# Recognition of a four-helix bundle by a minibinder

A phenylalanine stood out on the target, a four-helix bundle protein from Bacteroidota. Its aromatic ring lay against the first helix of a 64-residue minibinder, in a helical site that mixed nonpolar side chains with acidic and basic ones. Every structure and binding outcome described here was computed, and none came from measurement.

Target sequence: MNDFRFQQLKIWQESVEIMKPLYEFAERVSLQKYYKFAEQLRSAGLSISNNIAEGSGSASDKDFANFLNISRRSVFECANMMFIFEKFGFISSSEMEETNTKLLKLSAQISSFRRTLK

Starting binder sequence: ETVIEELVRRLVKRVRKKDPEKAEKYAERLERFFQSDDDGGDDDELDELLEEFLDFVEEFIREQ

Computed backbone of the complex, before any changes:
């Protein structure tokens, strides 16, 4: 039985789990008719896991590391939107802080994993 | 790094209300990294410290 390499990566597993609160917040603003905010958050959030998974199929560690850089940039895009959502009143300060704690931790985990690649 | 520094400051402030001793230890360690102008791309220690701090923060938030 062949498992995809990315399924065993903790950074991928965490990137999928973080989608749950991001998706909930996107739905919340979509119900308020802020469709562009919702679309941007869903896109940025999905990009985190997509780049980890796509990168894991790379022929070289250098290419994988480049995908991980893109994934980490998407983490910061999500984190920025959480500050924005808080400022606009779409989410509470507690919701922002809890989600951004997970996002920043994931960012550090991605960086640590990338450094193991040659 | 405005986003990372701003988030860290907010999280330290929140934790300081309940566990000021640990909050100050993390704040002091993290501040050294943020204020250093010679990190030389040598961020293993910062990433490890961030993971440690954020694990602590997650546990703190969960207990609230």
């Amino acid at each position: 039985m062949n498992d995809f390499r990315f399924q065993q990566l903790k950074i991928w597993q965490e990137s999928v789990e973080i989608m749950k609160p991001l998706y909930e917040f996107a739905e919340r603003v979509s119900l308020q008719k802020y469709y562009k905010f919702a679309e941007q958050l869903r896109s940025a959030g999905l990009s985190i896991s997509n780049n980890i998974a796509e990168g894991s199929g790379s022929a070289s560690d250098k290419d994988f590391a480049n995908f991980l850089n893109i994934s980490r940039r998407s983490v910061f895009e999500c984190a920025n939107m959480m500050f924005i959502f808080e400022k606009f009143g779409f989410i509470s300060s507690s919701e922002m802080e809890e989600t951004n704690t997970k996002l920043l931790k994931l960012s550090a985990q991605i960086s640590s994993f990338r450094r193991t690649l040659k | 790094e405005t986003v990372i520094e701003e988030l860290v400051r907010r999280l330290v402030k929140r934790v300081r209300k309940k566990d000021p001793e640990k909050a100050e230890k993390y704040a002091e360690r993290l501040e050294r990294f943020f204020q250093s102008d010679d990190d030389g791309g040598d961020d293993d220690e910062l990433d490890e410290l961030l993971e440690e701090f954020l694990d602590f923060v997650e546990e703190f938030i969960r207990e609230q």

That phenylalanine, target F83, met binder V3, E6 and L7. Further along helix 1, binder R10 and R14 paired with target glutamates, while helix 3 ran along the target from E98 to R115. Each variant was made from the running best and compared with it, and all substitutions were in the binder.

## 1. E51K

Once E51K was in the sequence, predicted affinity was essentially unchanged. The glutamate, in helix 3, had rested against target Q109. The lysine kept that contact, reached target A108 and formed a hydrogen bond to target S112. Neither the reversed charge nor the added contacts brought a net benefit, and the starting design remained the running best.

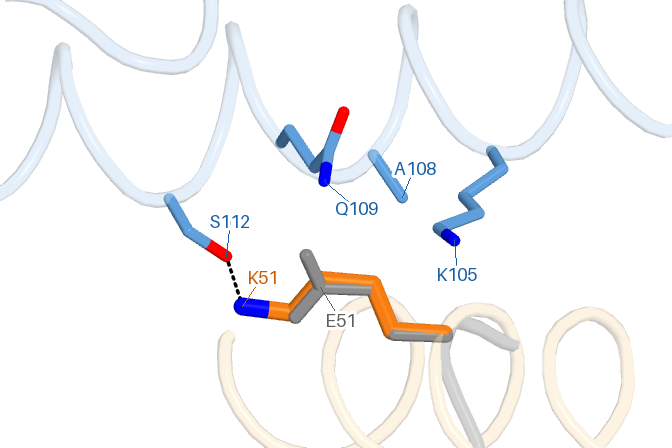
E51K near target K105, A108, Q109 and S112, with the old side chain in gray, the new one in orange and target residues in blue. Throughout, dashed lines are the polar contacts of just the one model drawn; the text goes by what most predictions agree on, which may be fewer bonds.

## 2. L54A

L54A likely favored complex formation, according to the prediction. The leucine in helix 3 had touched target T101, L104 and K105, whereas alanine touched only K105. Contacts appeared elsewhere, however: binder L11 met target T101, binder L50 met target L104, and binder E51 met target K105. Removing bulk may have let the surrounding helices settle closer together. L54A was carried forward.

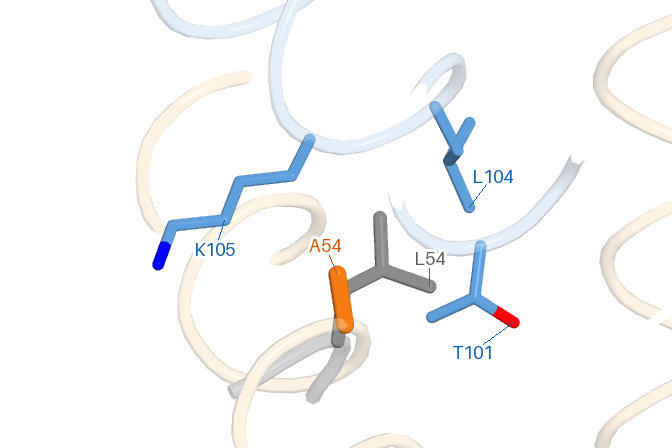
L54A opposite target T101, L104 and K105.

## 3. I61F

With I61F made, recognition of the target was expected to improve. Near the binder's C-terminus, isoleucine had contacted target E98. The phenylalanine spanned both E97 and E98, and binder R14 gained a hydrogen bond to target S94. The broad ring plausibly covered more of the glutamates' methylene groups, which offer nonpolar surface beneath a charged tip. This variant became the running best.

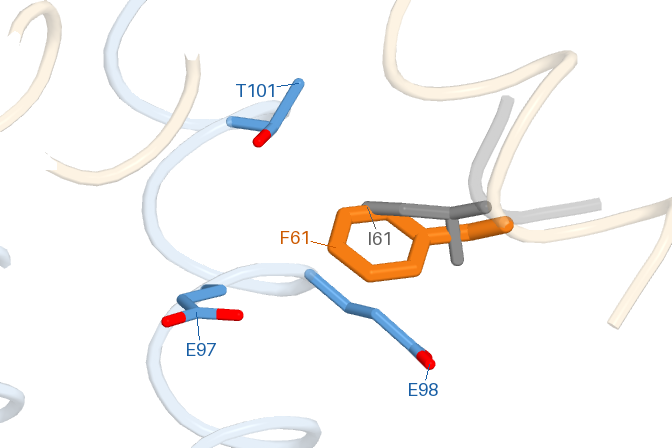
I61F beside target E97, E98 and T101.

## 4. E1K and E51D

E1K and E51D together amounted to a large predicted setback. Binder E1, in the terminal loop, had made no lasting contact, while binder E51 had lain against target K105 and Q109, hydrogen-bonding to the latter. The variant could not be placed reliably on the target, so its contacts were unknown. Aspartate is shorter than glutamate and less suited to a helix, which might have mattered, but neither substitution was tested alone. Both were dropped.

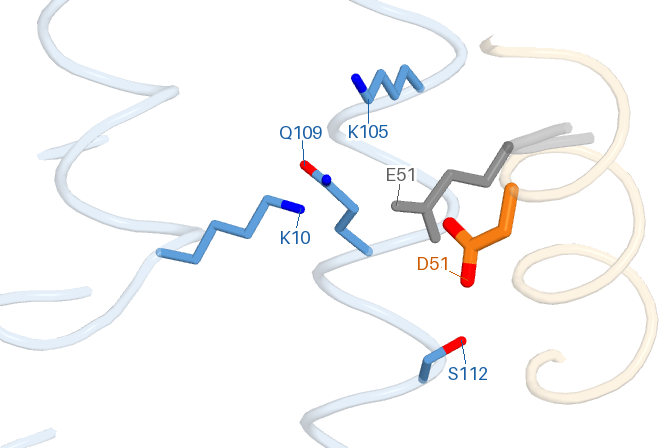
E51D, laid onto the earlier design's pose, with target K10, K105, Q109 and S112.

## 5. D47G

As modelled, D47G was a loss for binding. The aspartate in helix 3 had touched target A108 and R115 and formed a salt bridge with the arginine. Glycine only grazed A108. Losing the charge pair was a likely cause, perhaps compounded by glycine's tendency to loosen helices. The running best kept D47.

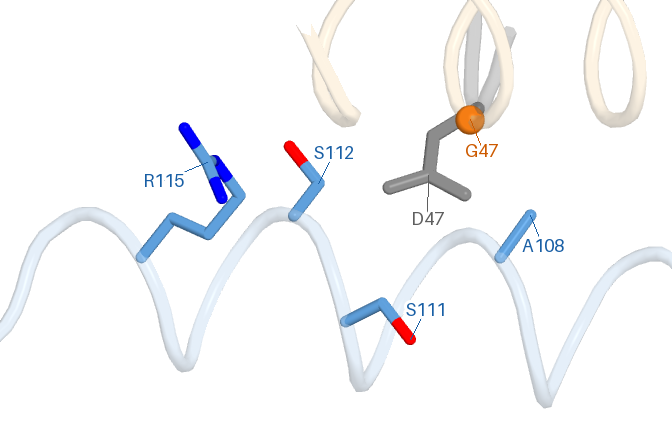
D47G facing target A108, S111, S112 and R115.

## 6. D47M

D47M rendered the binder less potent in the prediction. Methionine retained the contact with target A108 and added one with S111, but gave up the aspartate's pairing with R115. Because methionine suits helices well, this result suggested that the missing charge mattered apart from any backbone flexibility. The substitution was not kept.

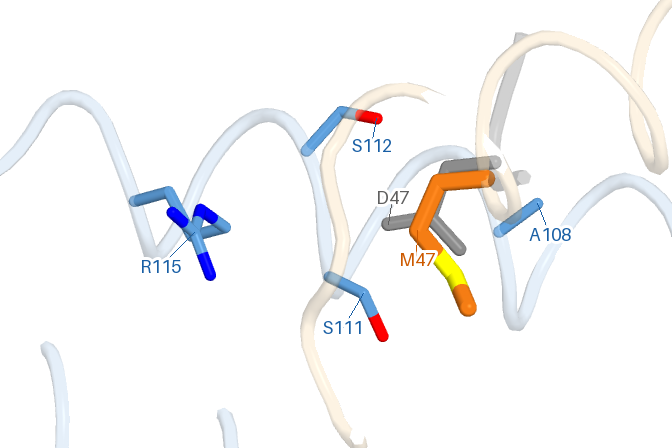
D47M among target A108, S111, S112 and R115.

## 7. V3L

Once V3L was in place, computed affinity was higher. At the start of helix 1, valine had leaned on target F83, and leucine reached both F83 and A79. The longer side chain probably filled this nonpolar patch more completely, and leucine's greater preference for helices may also have helped. V3L joined the running best.

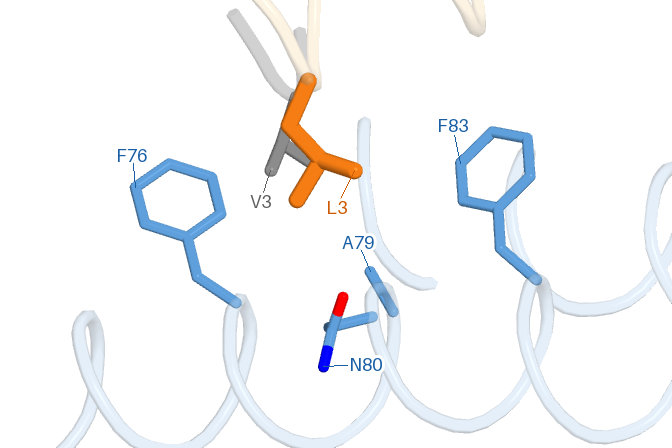
V3L beside target F76, A79, N80 and F83.

## 8. E6A and E58L

E6A with E58L was predicted to favor complex formation. In helix 1, the glutamate had lain against target F83, whereas alanine had no persistent partner. In helix 3, E58 had formed salt bridges with target K102 and K105, which leucine exchanged for packing against T101 and K102. Binder R10 also gained contact with target M96 and E97.

Removing a charge beside an aromatic ring could have helped, as could covering the threonine and the lysine's hydrocarbon stem. The two contributions could not be separated, and both substitutions were carried forward.

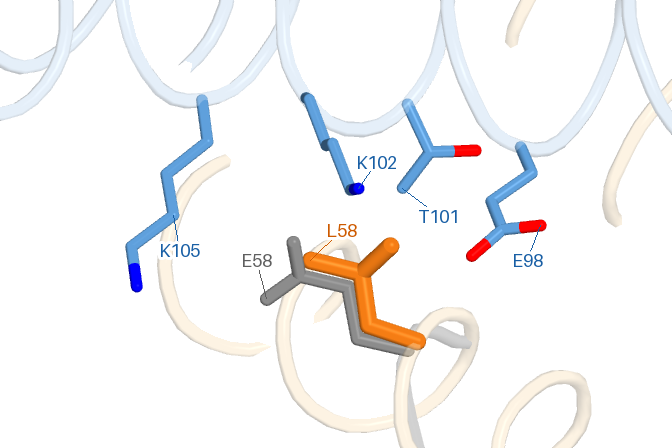
E58L with target E98, T101, K102 and K105.

## 9. D44E

With D44E made, recognition was expected to continue much as before. The longer acid, early in helix 3, still touched target R115 but no longer formed the aspartate's salt bridge to it. Binder E51 meanwhile picked up contact with target K105. The bridge appeared dispensable, possibly because binder D47 was available to the same arginine. The running best stood.

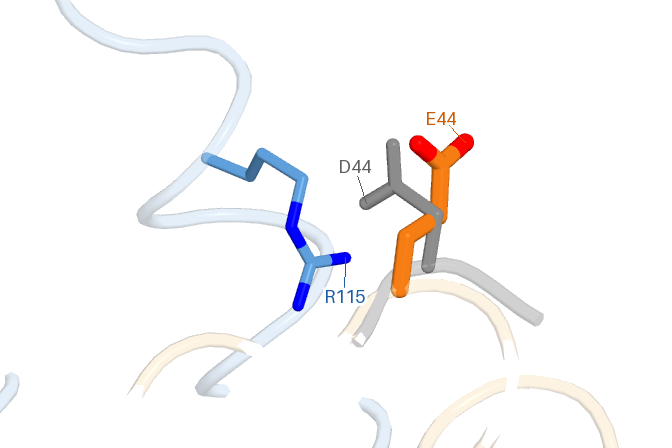
D44E next to target R115.

## 10. E51L

In sum, E51L was a neutral change in the prediction. Where glutamate had touched target Q109, leucine lay against K105, A108 and Q109. As with lysine at this position, wider contact brought no evident advantage, and E51 was retained.

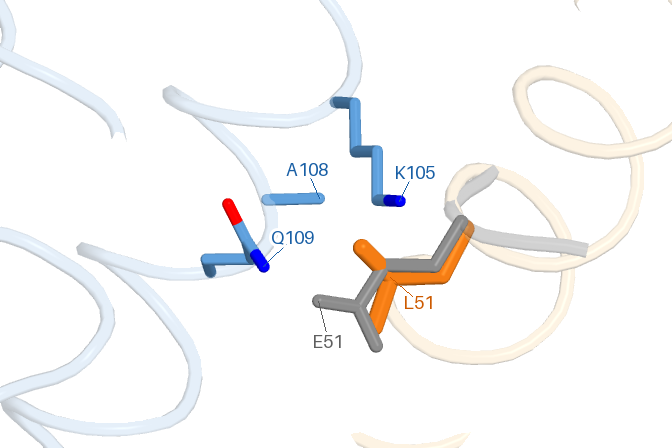
E51L opposite target K105, A108 and Q109.

## 11. D47R

On the computed evidence, D47R was a severe loss for binding. In the running best, the aspartate touched target A108, hydrogen-bonded to S111 and paired with R115. No dependable arrangement of the complex emerged for the arginine variant. Replacing an attraction to R115 with a bulky like charge would plausibly be more disruptive than simply removing it, as glycine and methionine had done. D47 stayed.

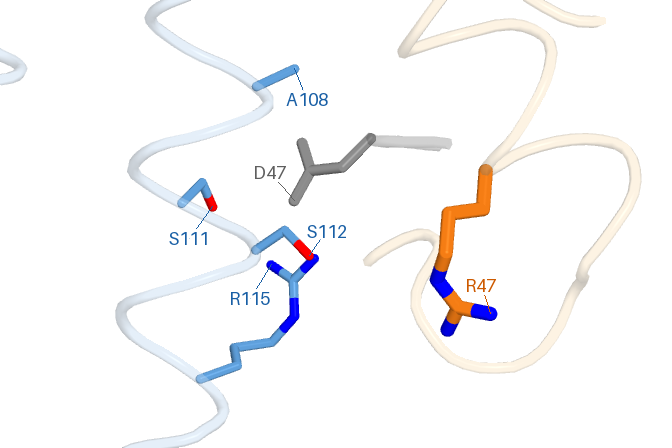
D47R, laid onto the earlier design's pose, with target A108, S111, S112 and R115.

## 12. R10L

R10L was predicted to leave the binder less potent. From helix 1, the arginine had formed salt bridges with target E86 and E97, hydrogen-bonded to S93 and rested against M96 and E97. Leucine made only nonpolar contacts, with target F83 and M96. These apparently could not replace the polar network, even with an added contact between binder E51 and target K105. The running best kept R10.

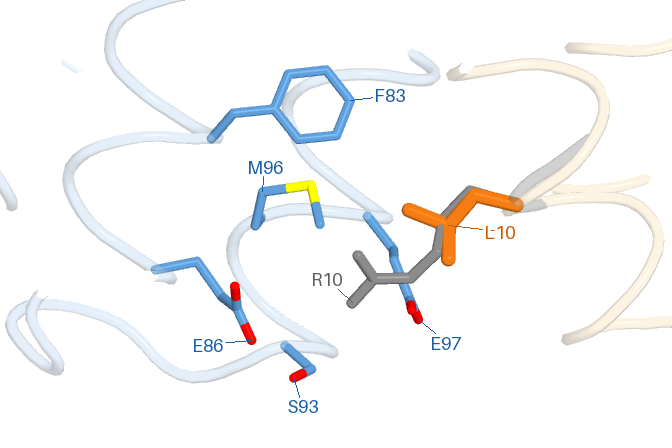
R10L amid target F83, E86, S93, M96 and E97.

## 13. G41Y and D44E

Once G41Y and D44E were both in the sequence, predicted affinity was about the same. The glycine in helix 3 had no regular target contact, and tyrosine merely brushed target R72 and S111. Binder E44 again touched target R115 without the salt bridge, and binder E51 again met target K105. Since D44E alone had been neutral, the tyrosine seemed to add little. Neither was adopted.

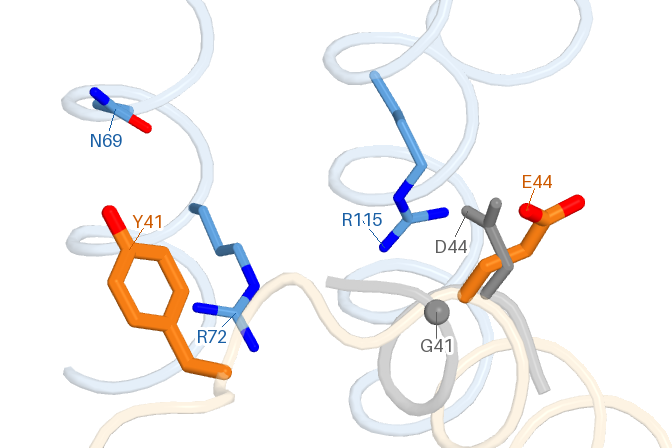
G41Y and D44E with target N69, R72 and R115.

## 14. A54V

A54V strongly disfavored complex formation in the prediction. Alanine had touched only target K105, while valine also reached T101 and L104, as the original leucine had. Elsewhere, binder R14 lost its packing against target E97, binder F61 lost target S94, and binder D43 lost a backbone hydrogen bond to target R115.

Taken with L54A, this suggested that a larger side chain here acted as a wedge, disturbing both ends of the interface. Valine's branching close to the backbone may have added strain. A54 was retained.

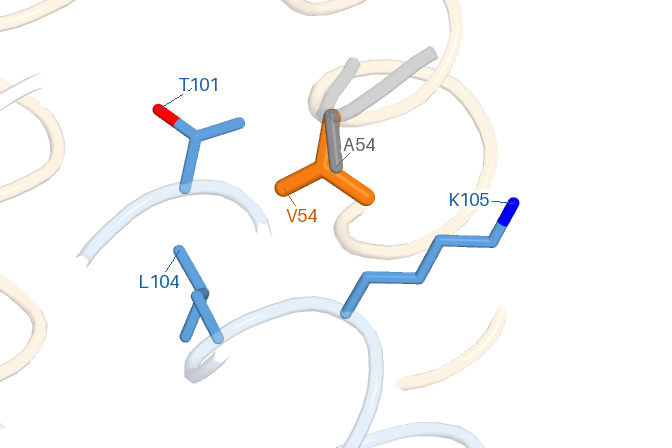
A54V facing target T101, L104 and K105.

## 15. L11Q

With L11Q made, recognition was expected to deteriorate sharply. The leucine in helix 1 had nestled against target E97 and T101. Glutamine still touched E97 and formed hydrogen bonds to its backbone and to T101. An amide must shed water to enter an interface, and these bonds may not have repaid that cost along with the loss of hydrophobic packing. L11 remained in the running best.

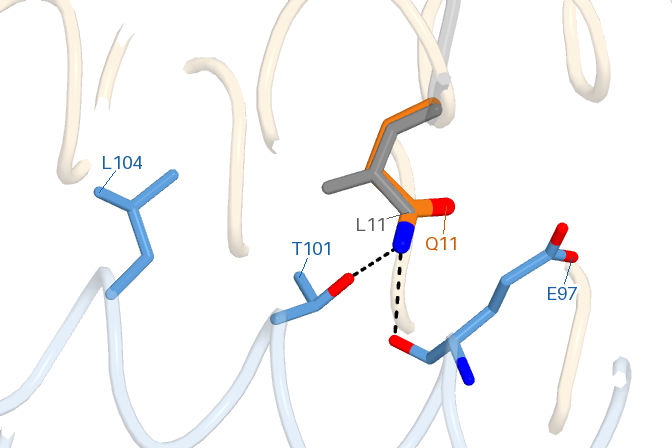
L11Q near target E97, T101 and L104.

## 16. D38V and R62A

D38V and R62A added up to a neutral change in predicted binding. Neither position, the first in a loop and the second in helix 3, held a steady contact with the target before or after. Binder G41 gained backbone hydrogen bonds to target R114 and R115, while binder D47 lost its hydrogen bond to target S111. These shifts had no evident net effect, and the pair was not carried forward.

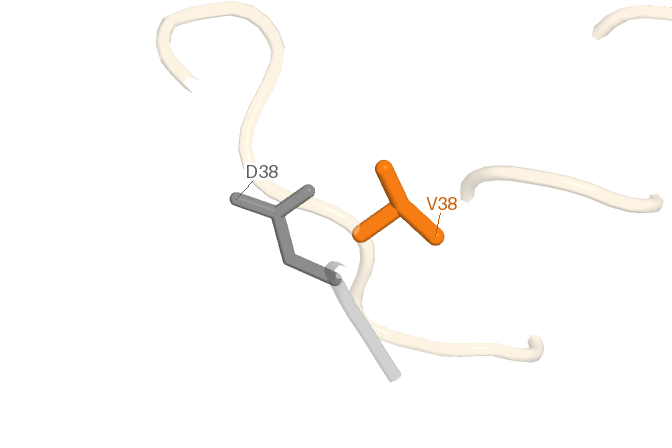
D38V, with no target residue close enough to be drawn.

## The final design and what the target favored

The best design overall was variant 8, which carried V3L, E6A, L54A, E58L and I61F. It was predicted to bind far better than the starting design, and its interface was modelled with confidence.

Final binder sequence: ETLIEALVRRLVKRVRKKDPEKAEKYAERLERFFQSDDDGGDDDELDELLEEFADFVLEFFREQ

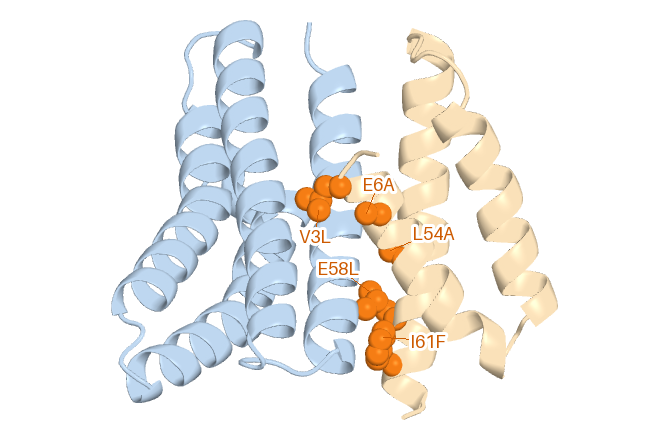
The final complex, with the target in pale blue, the binder in pale orange and side chains that differ from the start as orange spheres.

Along binder helix 1, the predictions favored leucine at position 3, against target F76, A79 and F83, and at position 11, against target E97 and T101. They preferred arginine to leucine at position 10, where it paired with target E86 and E97. Binder I4, L7 and R14 completed this face but were never varied.

Along helix 3, they favored aspartate at position 47 opposite target R115, a residue as small as alanine at 54, and phenylalanine at 61 over target E97 and E98. Leucine at 58 was supported only jointly with alanine at 6. Binder position 44 tolerated either acid, and position 51 accepted glutamate, lysine or leucine.

The predictions argued against removing or reversing the charge at binder position 47, adding bulk at 54, placing a polar amide at 11, giving up the arginine at 10, or combining E1K with E51D. Additional contacts at one position were a poor guide to predicted binding, which appeared to depend more on matching the local chemistry while leaving both helices room to lie against the target.